Substitutions in a minibinder against an Actinopolyspora carrier domain-containing protein

The target is a carrier domain-containing protein from Actinopolyspora, possibly a single domain of it.

Target sequence: MTPASTFEERRTVPDLETLRAADIDERIRRIVEFVCKEMRITLEIPPEEDVDPTQPLHTLGVGSITALRLKRRFELDLLVEMDLVRILRAESVSELSARLALCVEDAPMTASSGTAGTVRDECAE

Starting binder: QDPDAEAFIRAVQRLYEKLVEKNPGDKGRLERYFRILQREVRKNDVSREERREAFRELIKAILQ

Folding the sequences together gives this model.
């Protein structure tokens, strides 16, 4: 017997509590893995092939479609809003992930009262 | 694969050409964005609405 399926088991959704509990280096590392996985899905890159997190996103083939899909995943899975322009212009997955790591610290989006206090970033506004 | 996708790709090419005429110094940047968008549309199963939304957002990004 195969009762109702558990649809969320087909996704690798990051656990926000775990991300928030991790130090900044580990949080970034986990977000890099998340972003690379979503890029592999969208760009149809085999799971055996590594995505170099230090190269510019456009050299990986990220354009407006991929960026829009990533933006949606950031909103759904990380509860972070990020402008598509920021994603398109990101110098690397590592840079993008570092920004996301700061935004996750402040999710849900009420007010920035994080580690540095008055430091503004894309997500603190 | 999608005939509407090919029409979209041609429309993107025409806009690229007009934008380069208006801003020749941006040619490299515009070519990069528009070429990648065209490849994405060819490789992915992209709906008409997704293409339109992505294109609108790209134009906003270019005009900033």
């Amino acid at each position: 017997m195969t009762p109702a399926s558990t649809f969320e088991e087909r996704r690798t959704v990051p656990d926000l509590e775990t991300l928030r509990a991790a130090d900044i280096d580990e949080r970034i590392r986990r977000i890099v893995e998340f972003v690379c996985k979503e890029m592999r899905i969208t760009l149809e890159i085999p799971p055996e092939e590594d995505v170099d997190p230090t190269q510019p996103l456009h050299t990986l083939g990220v354009g407006s479609i991929t960026a829009l899909r990533l933006k949606r995943r950031f909103e759904l899975d990380l509860l972070v809003e990020m402008d598509l322009v920021r994603i398109l212009r990101a110098e690397s997955v590592s840079e993008l992930s570092a920004r996301l790591a700061l935004c996750v610290e402040d999710a849900p989006m009420t007010a920035s009262s994080g580690t540095a206090g008055t430091v503004r970033d894309e997500c603190a506004e | 694969q999608d005939p509407d996708a090919e029409a979209f790709i041609r429309a993107v090419q025409r806009l690229y050409e007009k934008l380069v005429e208006k801003n020749p110094g941006d040619k490299g940047r515009l070519e990069r964005y528009f070429r990648i968008l065209q490849r994405e549309v060819r490789k992915n199963d992209v709906s008409r609405e997704e293409r339109r939304e992505a294109f609108r957002e790209l134009i906003k990004a270019i005009l900033q």

All structures and binding effects described here are computed predictions, not laboratory measurements.

Q: Binder I36 rests against target H58, G61 and G63, while binder E40 hydrogen-bonds to the target backbone from G63 to T66. Binder E50 forms a salt bridge with target R69, and binder Q64 grazes target V85. With I36L/E40K/E50K/Q64E, does the binder hold on any differently?

A: Yes, it is predicted to hold far less well, and no reliable complex emerges. Lysine cannot accept hydrogen bonds as glutamate does and would repel arginine, so the charge reversals are the likeliest causes, though neither is tested alone.

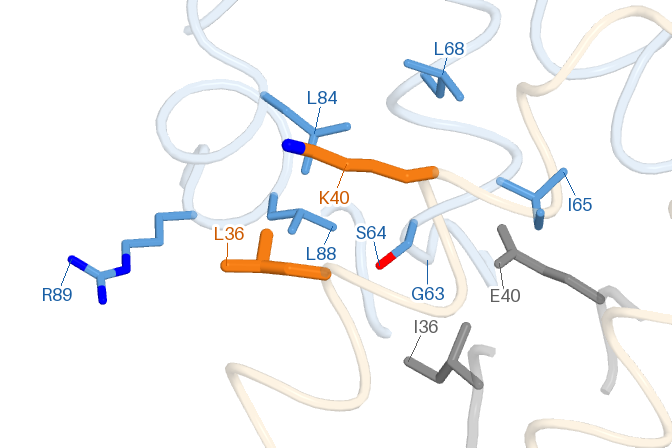
E40K and I36L laid onto the starting pose near target G63, S64 and I65, with old side chains gray, new ones orange and target residues blue. Each close-up shows one of several predicted models, with close polar atoms joined by dashes; some don't hold up in repeat predictions, and the text doesn't count them.

Q: Binder R32 leans on target H58, and binder A54 sits against target S64 and I65. The binder's loop residues N44 and Q64 only brush the target. Is R32T/N44L/A54L/Q64W likely to gain or lose affinity?

A: It is expected to lose a great deal. The binder finds no convincing placement, perhaps because leucine is too large for the space alanine occupies.

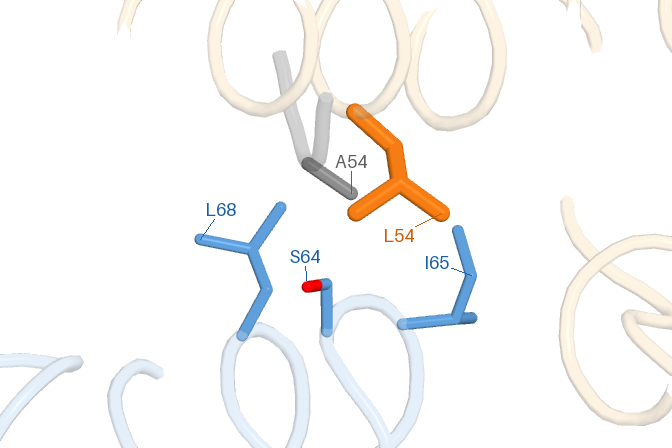
A54L laid onto the starting pose, with target S64, I65 and L68.

Q: E53, in the binder's third helix, lies against target L68. We need a binder at least as good as the best design so far. Does E53K clear that bar?

A: No, its predicted binding falls far short, with no dependable bound arrangement. Target R69 and R72 lie on the same helix as L68, so a positive charge here probably meets repulsion.

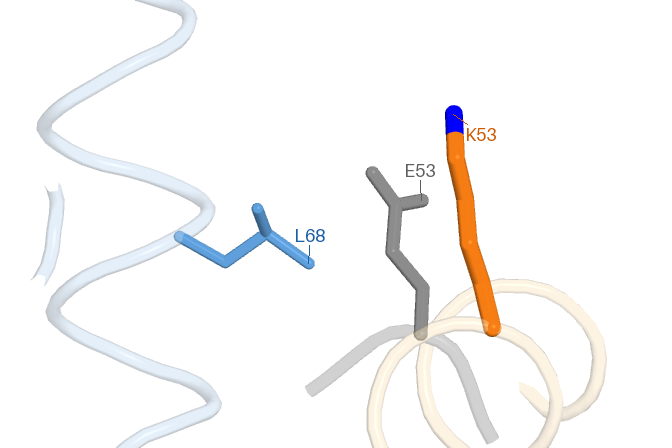
E53K laid onto the starting pose beside target L68.

Q: In the binder, R29 makes no lasting contact, R32 touches target H58, Y33 skims target L88, and E57 meets target L84. Is R29F/R32Y/Y33R/E57S likely to harm binding?

A: Yes, it is predicted to be very harmful. The modelled complex is too uncertain to show which substitution is responsible.

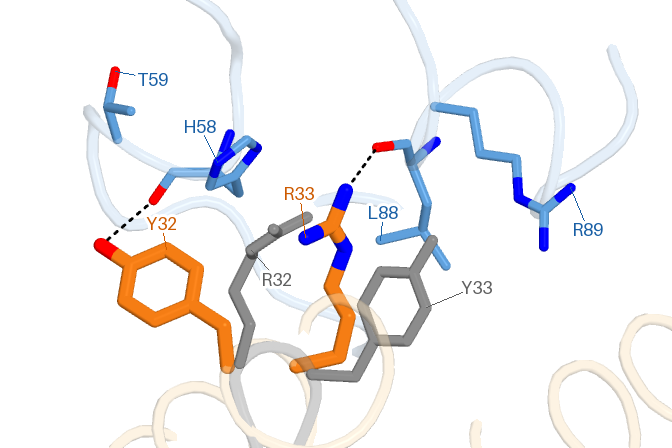
Y33R and R32Y, with target H58, T59, L88 and R89.

Q: Binder R32, in the second helix, lies against target H58. If we swap in R32Y alone, does the hold change?

A: Yes, the predicted hold weakens. Tyrosine still touches target H58. Binder E50 gains a salt bridge to target R72, while binder A61 loses its backbone hydrogen bond to target R89. This mixed exchange does not clearly explain the decline.

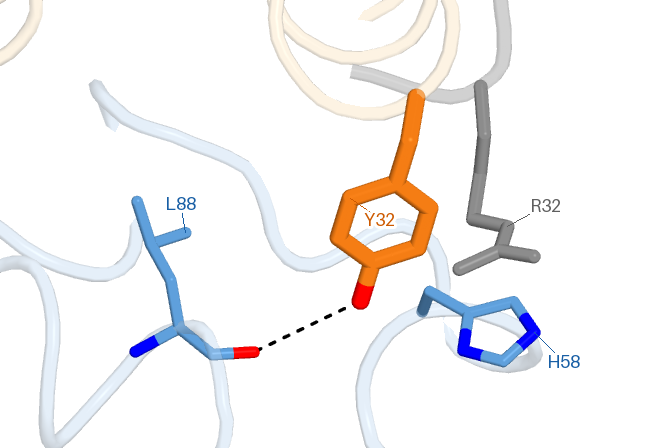
R32Y, with target H58 and L88.

Q: Binder I36 covers target H58, G61 and G63, and binder E40 hydrogen-bonds to the target's G63 to T66 backbone and T66 side chain. Should I36H/E40D gain or lose affinity?

A: It is predicted to lose affinity. Histidine keeps only target G63, and aspartate touches target I65 without glutamate's hydrogen bonds. Binder A61 also loses its bond to target R89. Glutamate appears to cap the exposed backbone NH groups at the start of a target helix, which aspartate may be too short to reach.

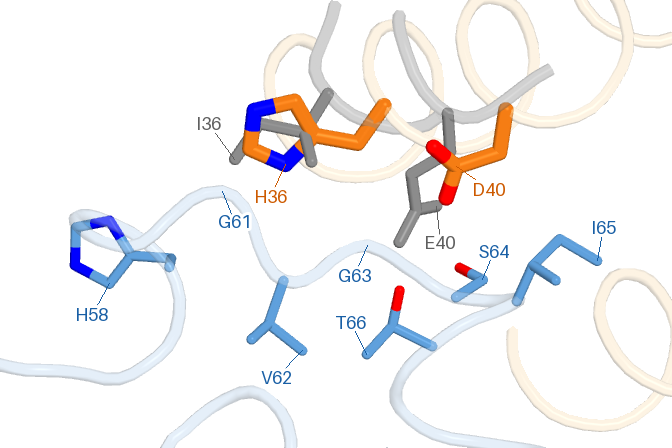
E40D and I36H, with target H58 and G61 through T66.

Q: Binder I36 and E40 meet the target around G63, binder A54 adjoins target S64 and I65, and binder R29 has no regular partner. Does R29Q/I36T/E40V/A54V at least match the best design so far?

A: No, computed binding is far poorer, with no trustworthy placement. Valine cannot cap a helix as glutamate does, which is one plausible cause. The starting design remains the best so far.

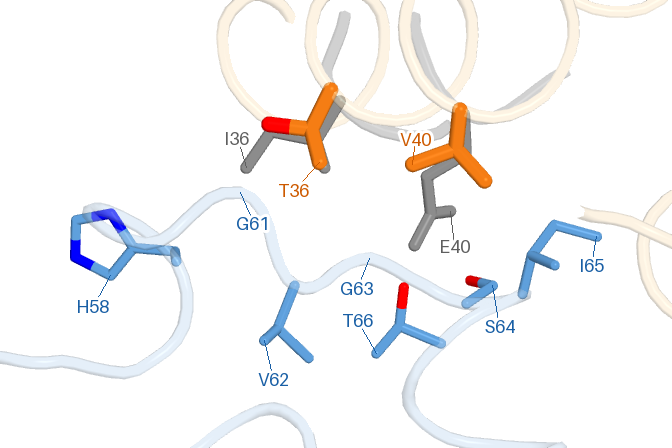
E40V and I36T laid onto the starting pose, with target H58 and G61 through T66.

Q: Binder L37, in the second helix, touches target I65. Binder N44, in the following loop, only grazes target T42, E44 and R69. Is L37F/N44M likely to be harmful?

A: No, it is predicted to be highly beneficial, and both substitutions carry forward. Phenylalanine keeps the contact with target I65, and methionine settles against target I65 and R69. Together they probably bury the hydrophobic isoleucine more fully, although their shares cannot be separated.

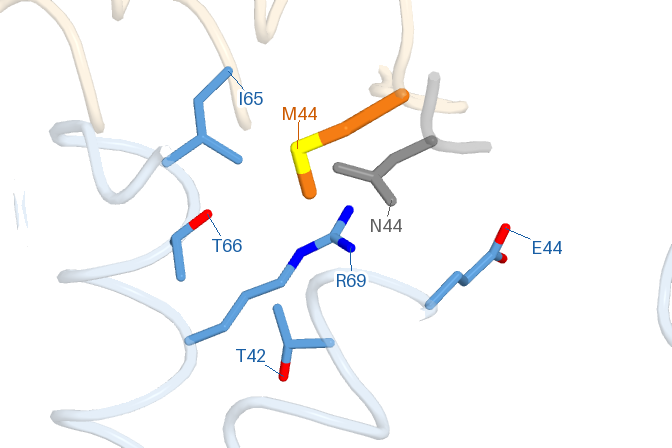
N44M, with target T42, E44, I65, T66 and R69.

Q: Binder F37 now touches target I65, binder E40 caps the target helix, binder E50 pairs with target R69, and binder A61 meets target V85. Does F37M/E40D/E50D/A61G hold on any differently?

A: Yes, it loses much of its predicted hold and has no well-defined bound position. Shorter acids may miss their partners, and glycine may loosen the binder's third helix.

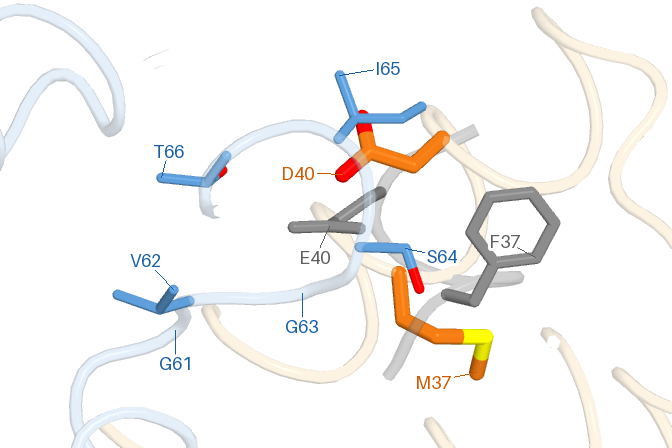
E40D and F37M, with target G61 through T66.

Q: E57, in the binder's third helix, rests on target L84. Is E57A likely to gain or lose affinity?

A: It is predicted to gain, and becomes the best design so far. Alanine still touches target L84, while binder K60 replaces binder A61 against target V85. Alanine favors helices and likely suits a hydrophobic neighbor better than a charged group does.

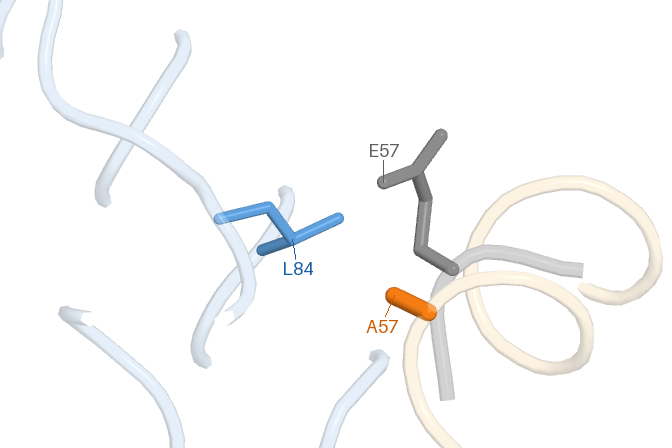
E57A beside target L84.

Q: Binder R32 still leans on target H58. On this updated background, does R32Y clear the bar set by the best design so far?

A: Yes, it roughly matches it in predicted binding, but is not kept. Tyrosine touches and hydrogen-bonds to target H58. Binder Y33 shifts from target L88 to H58, and binder E50 reaches target L68, but binder I36 loses target H58 and G61. The gains and losses may cancel.

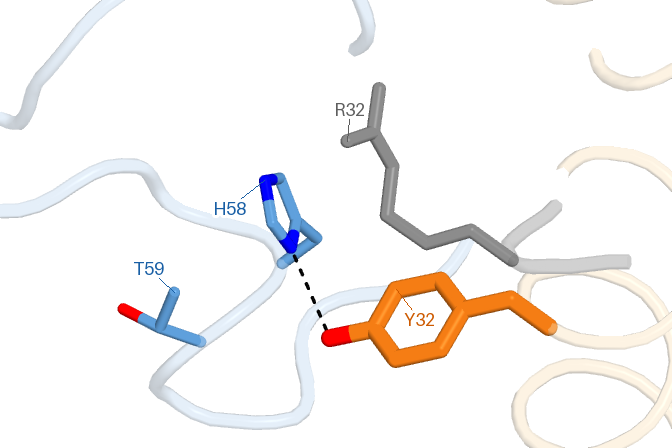
R32Y, with target H58 and T59.

Q: Binder A54 nestles against target S64 and I65, its backbone hydrogen-bonded to that serine. Binder L58 lightly brushes target S64 and L88. Is A54I/L58F likely to harm binding?

A: Yes, severe harm is predicted, and no credible complex forms. Extra bulk may hold the helices apart. Designs with leucine, valine or isoleucine at binder position 54 all fare very poorly, though each carries other substitutions.

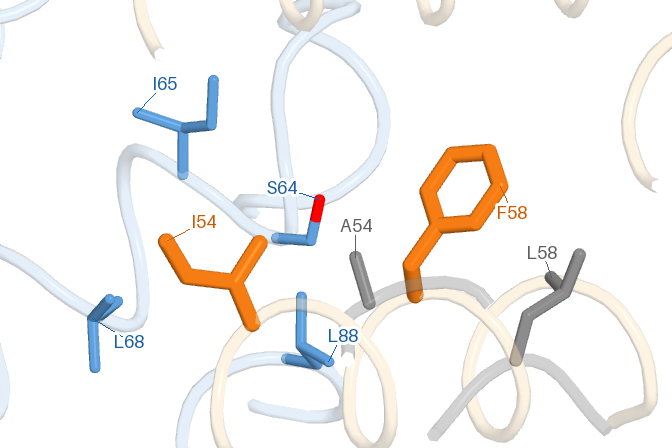
A54I and L58F, with target S64, I65, L68 and L88.

Q: Binder R32 touches target H58, and binder K43 has no stable contact. The backbones of binder D45 and A61 hydrogen-bond to target R69 and R89, respectively. Does swapping in R32Y/K43R/D45E/A61F change the hold?

A: Yes, the modelled hold improves, and all four carry forward. Binder Y32 hydrogen-bonds to target H58, binder R43 stays free, and binder E45 keeps the backbone bond. Binder F61 trades its backbone bond for packing against target L88 and R89. Since R32Y alone is about neutral on this background, the added ring at 61 is a plausible contributor, but it is not isolated.

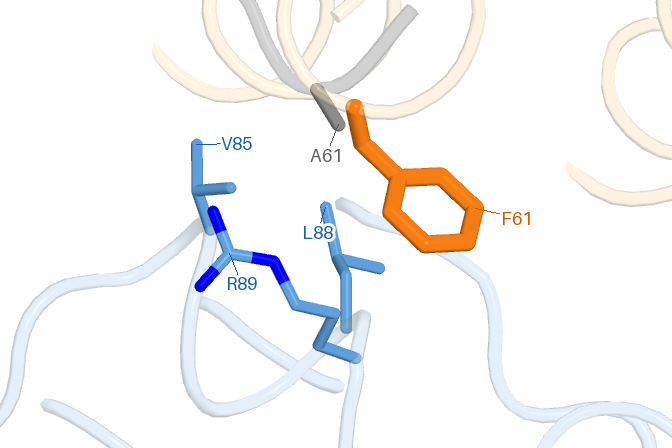
A61F, with target V85, L88 and R89.

Q: Binder F61, late in the third helix, lies against target L88 and R89. Should F61M gain or lose affinity?

A: It is expected to lose affinity. Methionine keeps both neighbors and adds target V85, so the contacts alone do not explain this. A rigid, flat ring may fit this surface better than a flexible chain.

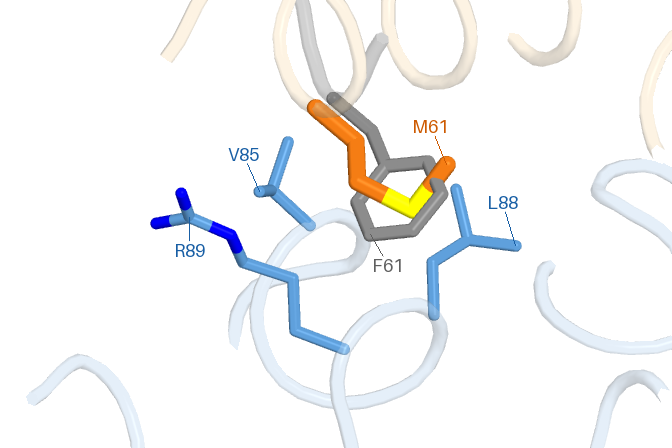
F61M, with target V85, L88 and R89.

Q: Binder E50 touches target L68 and forms salt bridges with target R69 and R72. Binder L58 rests on target S64. Is E50D/L58G at least as good as the best design so far?

A: No, it falls far short in predicted binding. Aspartate keeps target L68 and R72 but loses R69, and glycine scarcely reaches the target. Binder Y32 and Y33 also stop packing against target H58. A shorter acid and a less stable helix could both contribute.

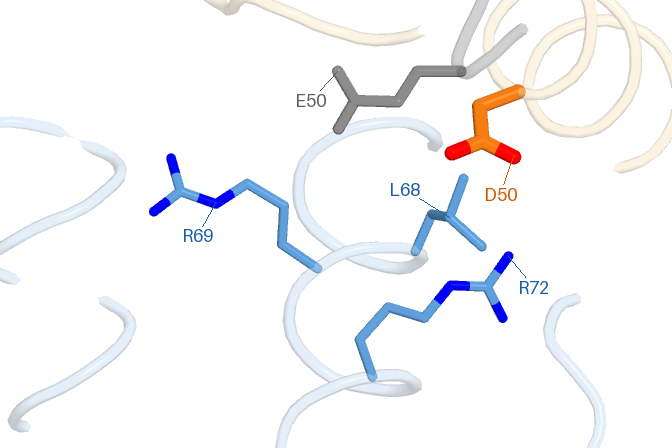
E50D, with target L68, R69 and R72.

Q: Binder K60, in the third helix, lies against target V85. Is K60M likely to be harmful?

A: No, it is predicted to be neutral, and lysine stays. Methionine makes the same contact, suggesting that the nonpolar stretch of the side chain matters more here than its charge.

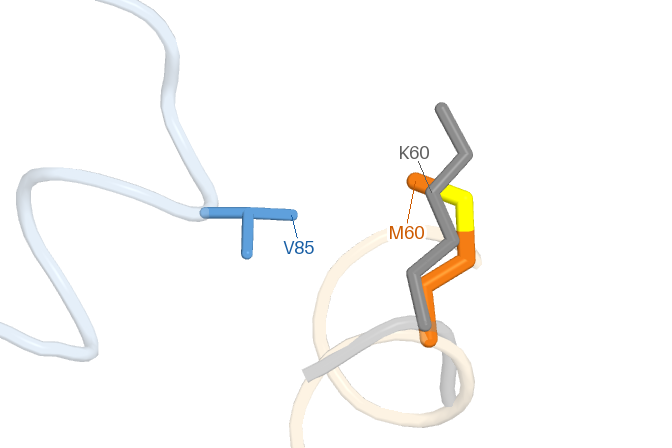
K60M beside target V85.

Q: Binder I36 now only skims target H58 and the G61 to G63 loop. With I36F, does the binder hold on any differently?

A: Yes, its predicted hold is far weaker. Yet the ring packs against target H58 and G61, binder F61 gains target V85, and binder Q64 hydrogen-bonds to target R89. These contacts do not account for the loss, though a large ring might strain the fit near the helix cap.

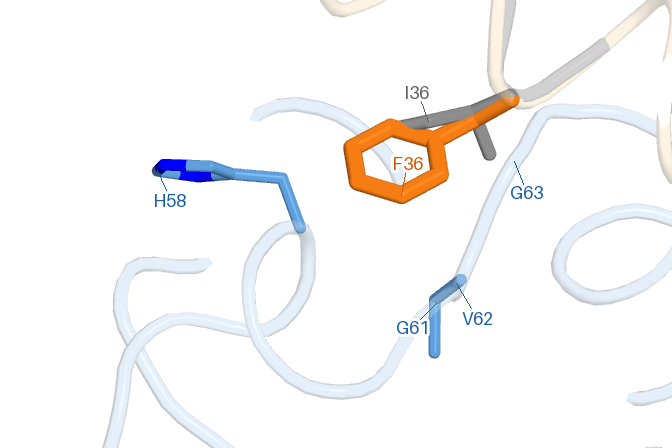
I36F, with target H58, G61, V62 and G63.

Q: Binder Y33 rests on target H58, and binder E50 bridges target R69 and R72. Is Y33V/E50D likely to gain or lose affinity?

A: A loss is predicted. Valine makes no lasting contact, and aspartate again keeps target R72 while losing R69. Either loss may matter, and a new salt bridge between binder R43 and target E44 apparently does not compensate.

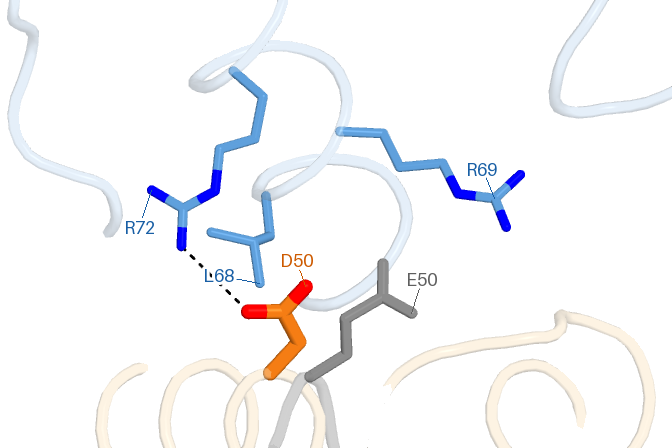
E50D beside target L68, R69 and R72.

The best design overall carries R32Y/L37F/K43R/N44M/D45E/E57A/A61F. It is predicted to bind far better than the start, with a confidently modelled interface.

Final binder: QDPDAEAFIRAVQRLYEKLVEKNPGDKGRLEYYFRIFQREVRRMEVSREERREAFRALIKFILQ

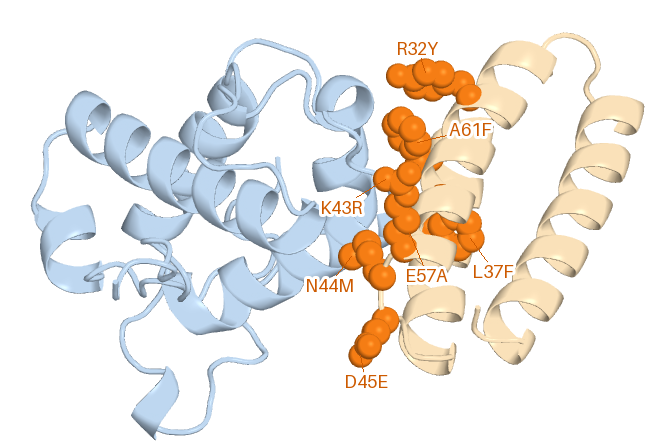
The whole final complex, with the target pale blue, the binder pale orange and side chains that differ from the start as orange spheres.

The predictions favor a binder built around the target helix that begins at S64. Glutamate at binder position 40 caps that helix, while binder F37, M44 and V46 surround target I65 with hydrophobic side chains. Glutamates at binder positions 50 and 53 complement target R69 and R72, and a small alanine at binder position 54 appears to allow close approach. Further along the binder, the predictions favor alanine at 57 against target L84 and phenylalanine at 61 against target L88 and R89. Binder position 60 accepts lysine or methionine. Binder Y32 and Y33 meet target H58, although tyrosine at 32 brings no predicted gain alone.

Single substitutions argue against lysine at binder position 53, phenylalanine at 36 and methionine in place of phenylalanine at 61. With less certainty, because these changes come in combination, the predictions also disfavor shortening the binder's acids at 40 and 50 or reversing their charge, adding bulk at 54, and putting glycine in its third helix.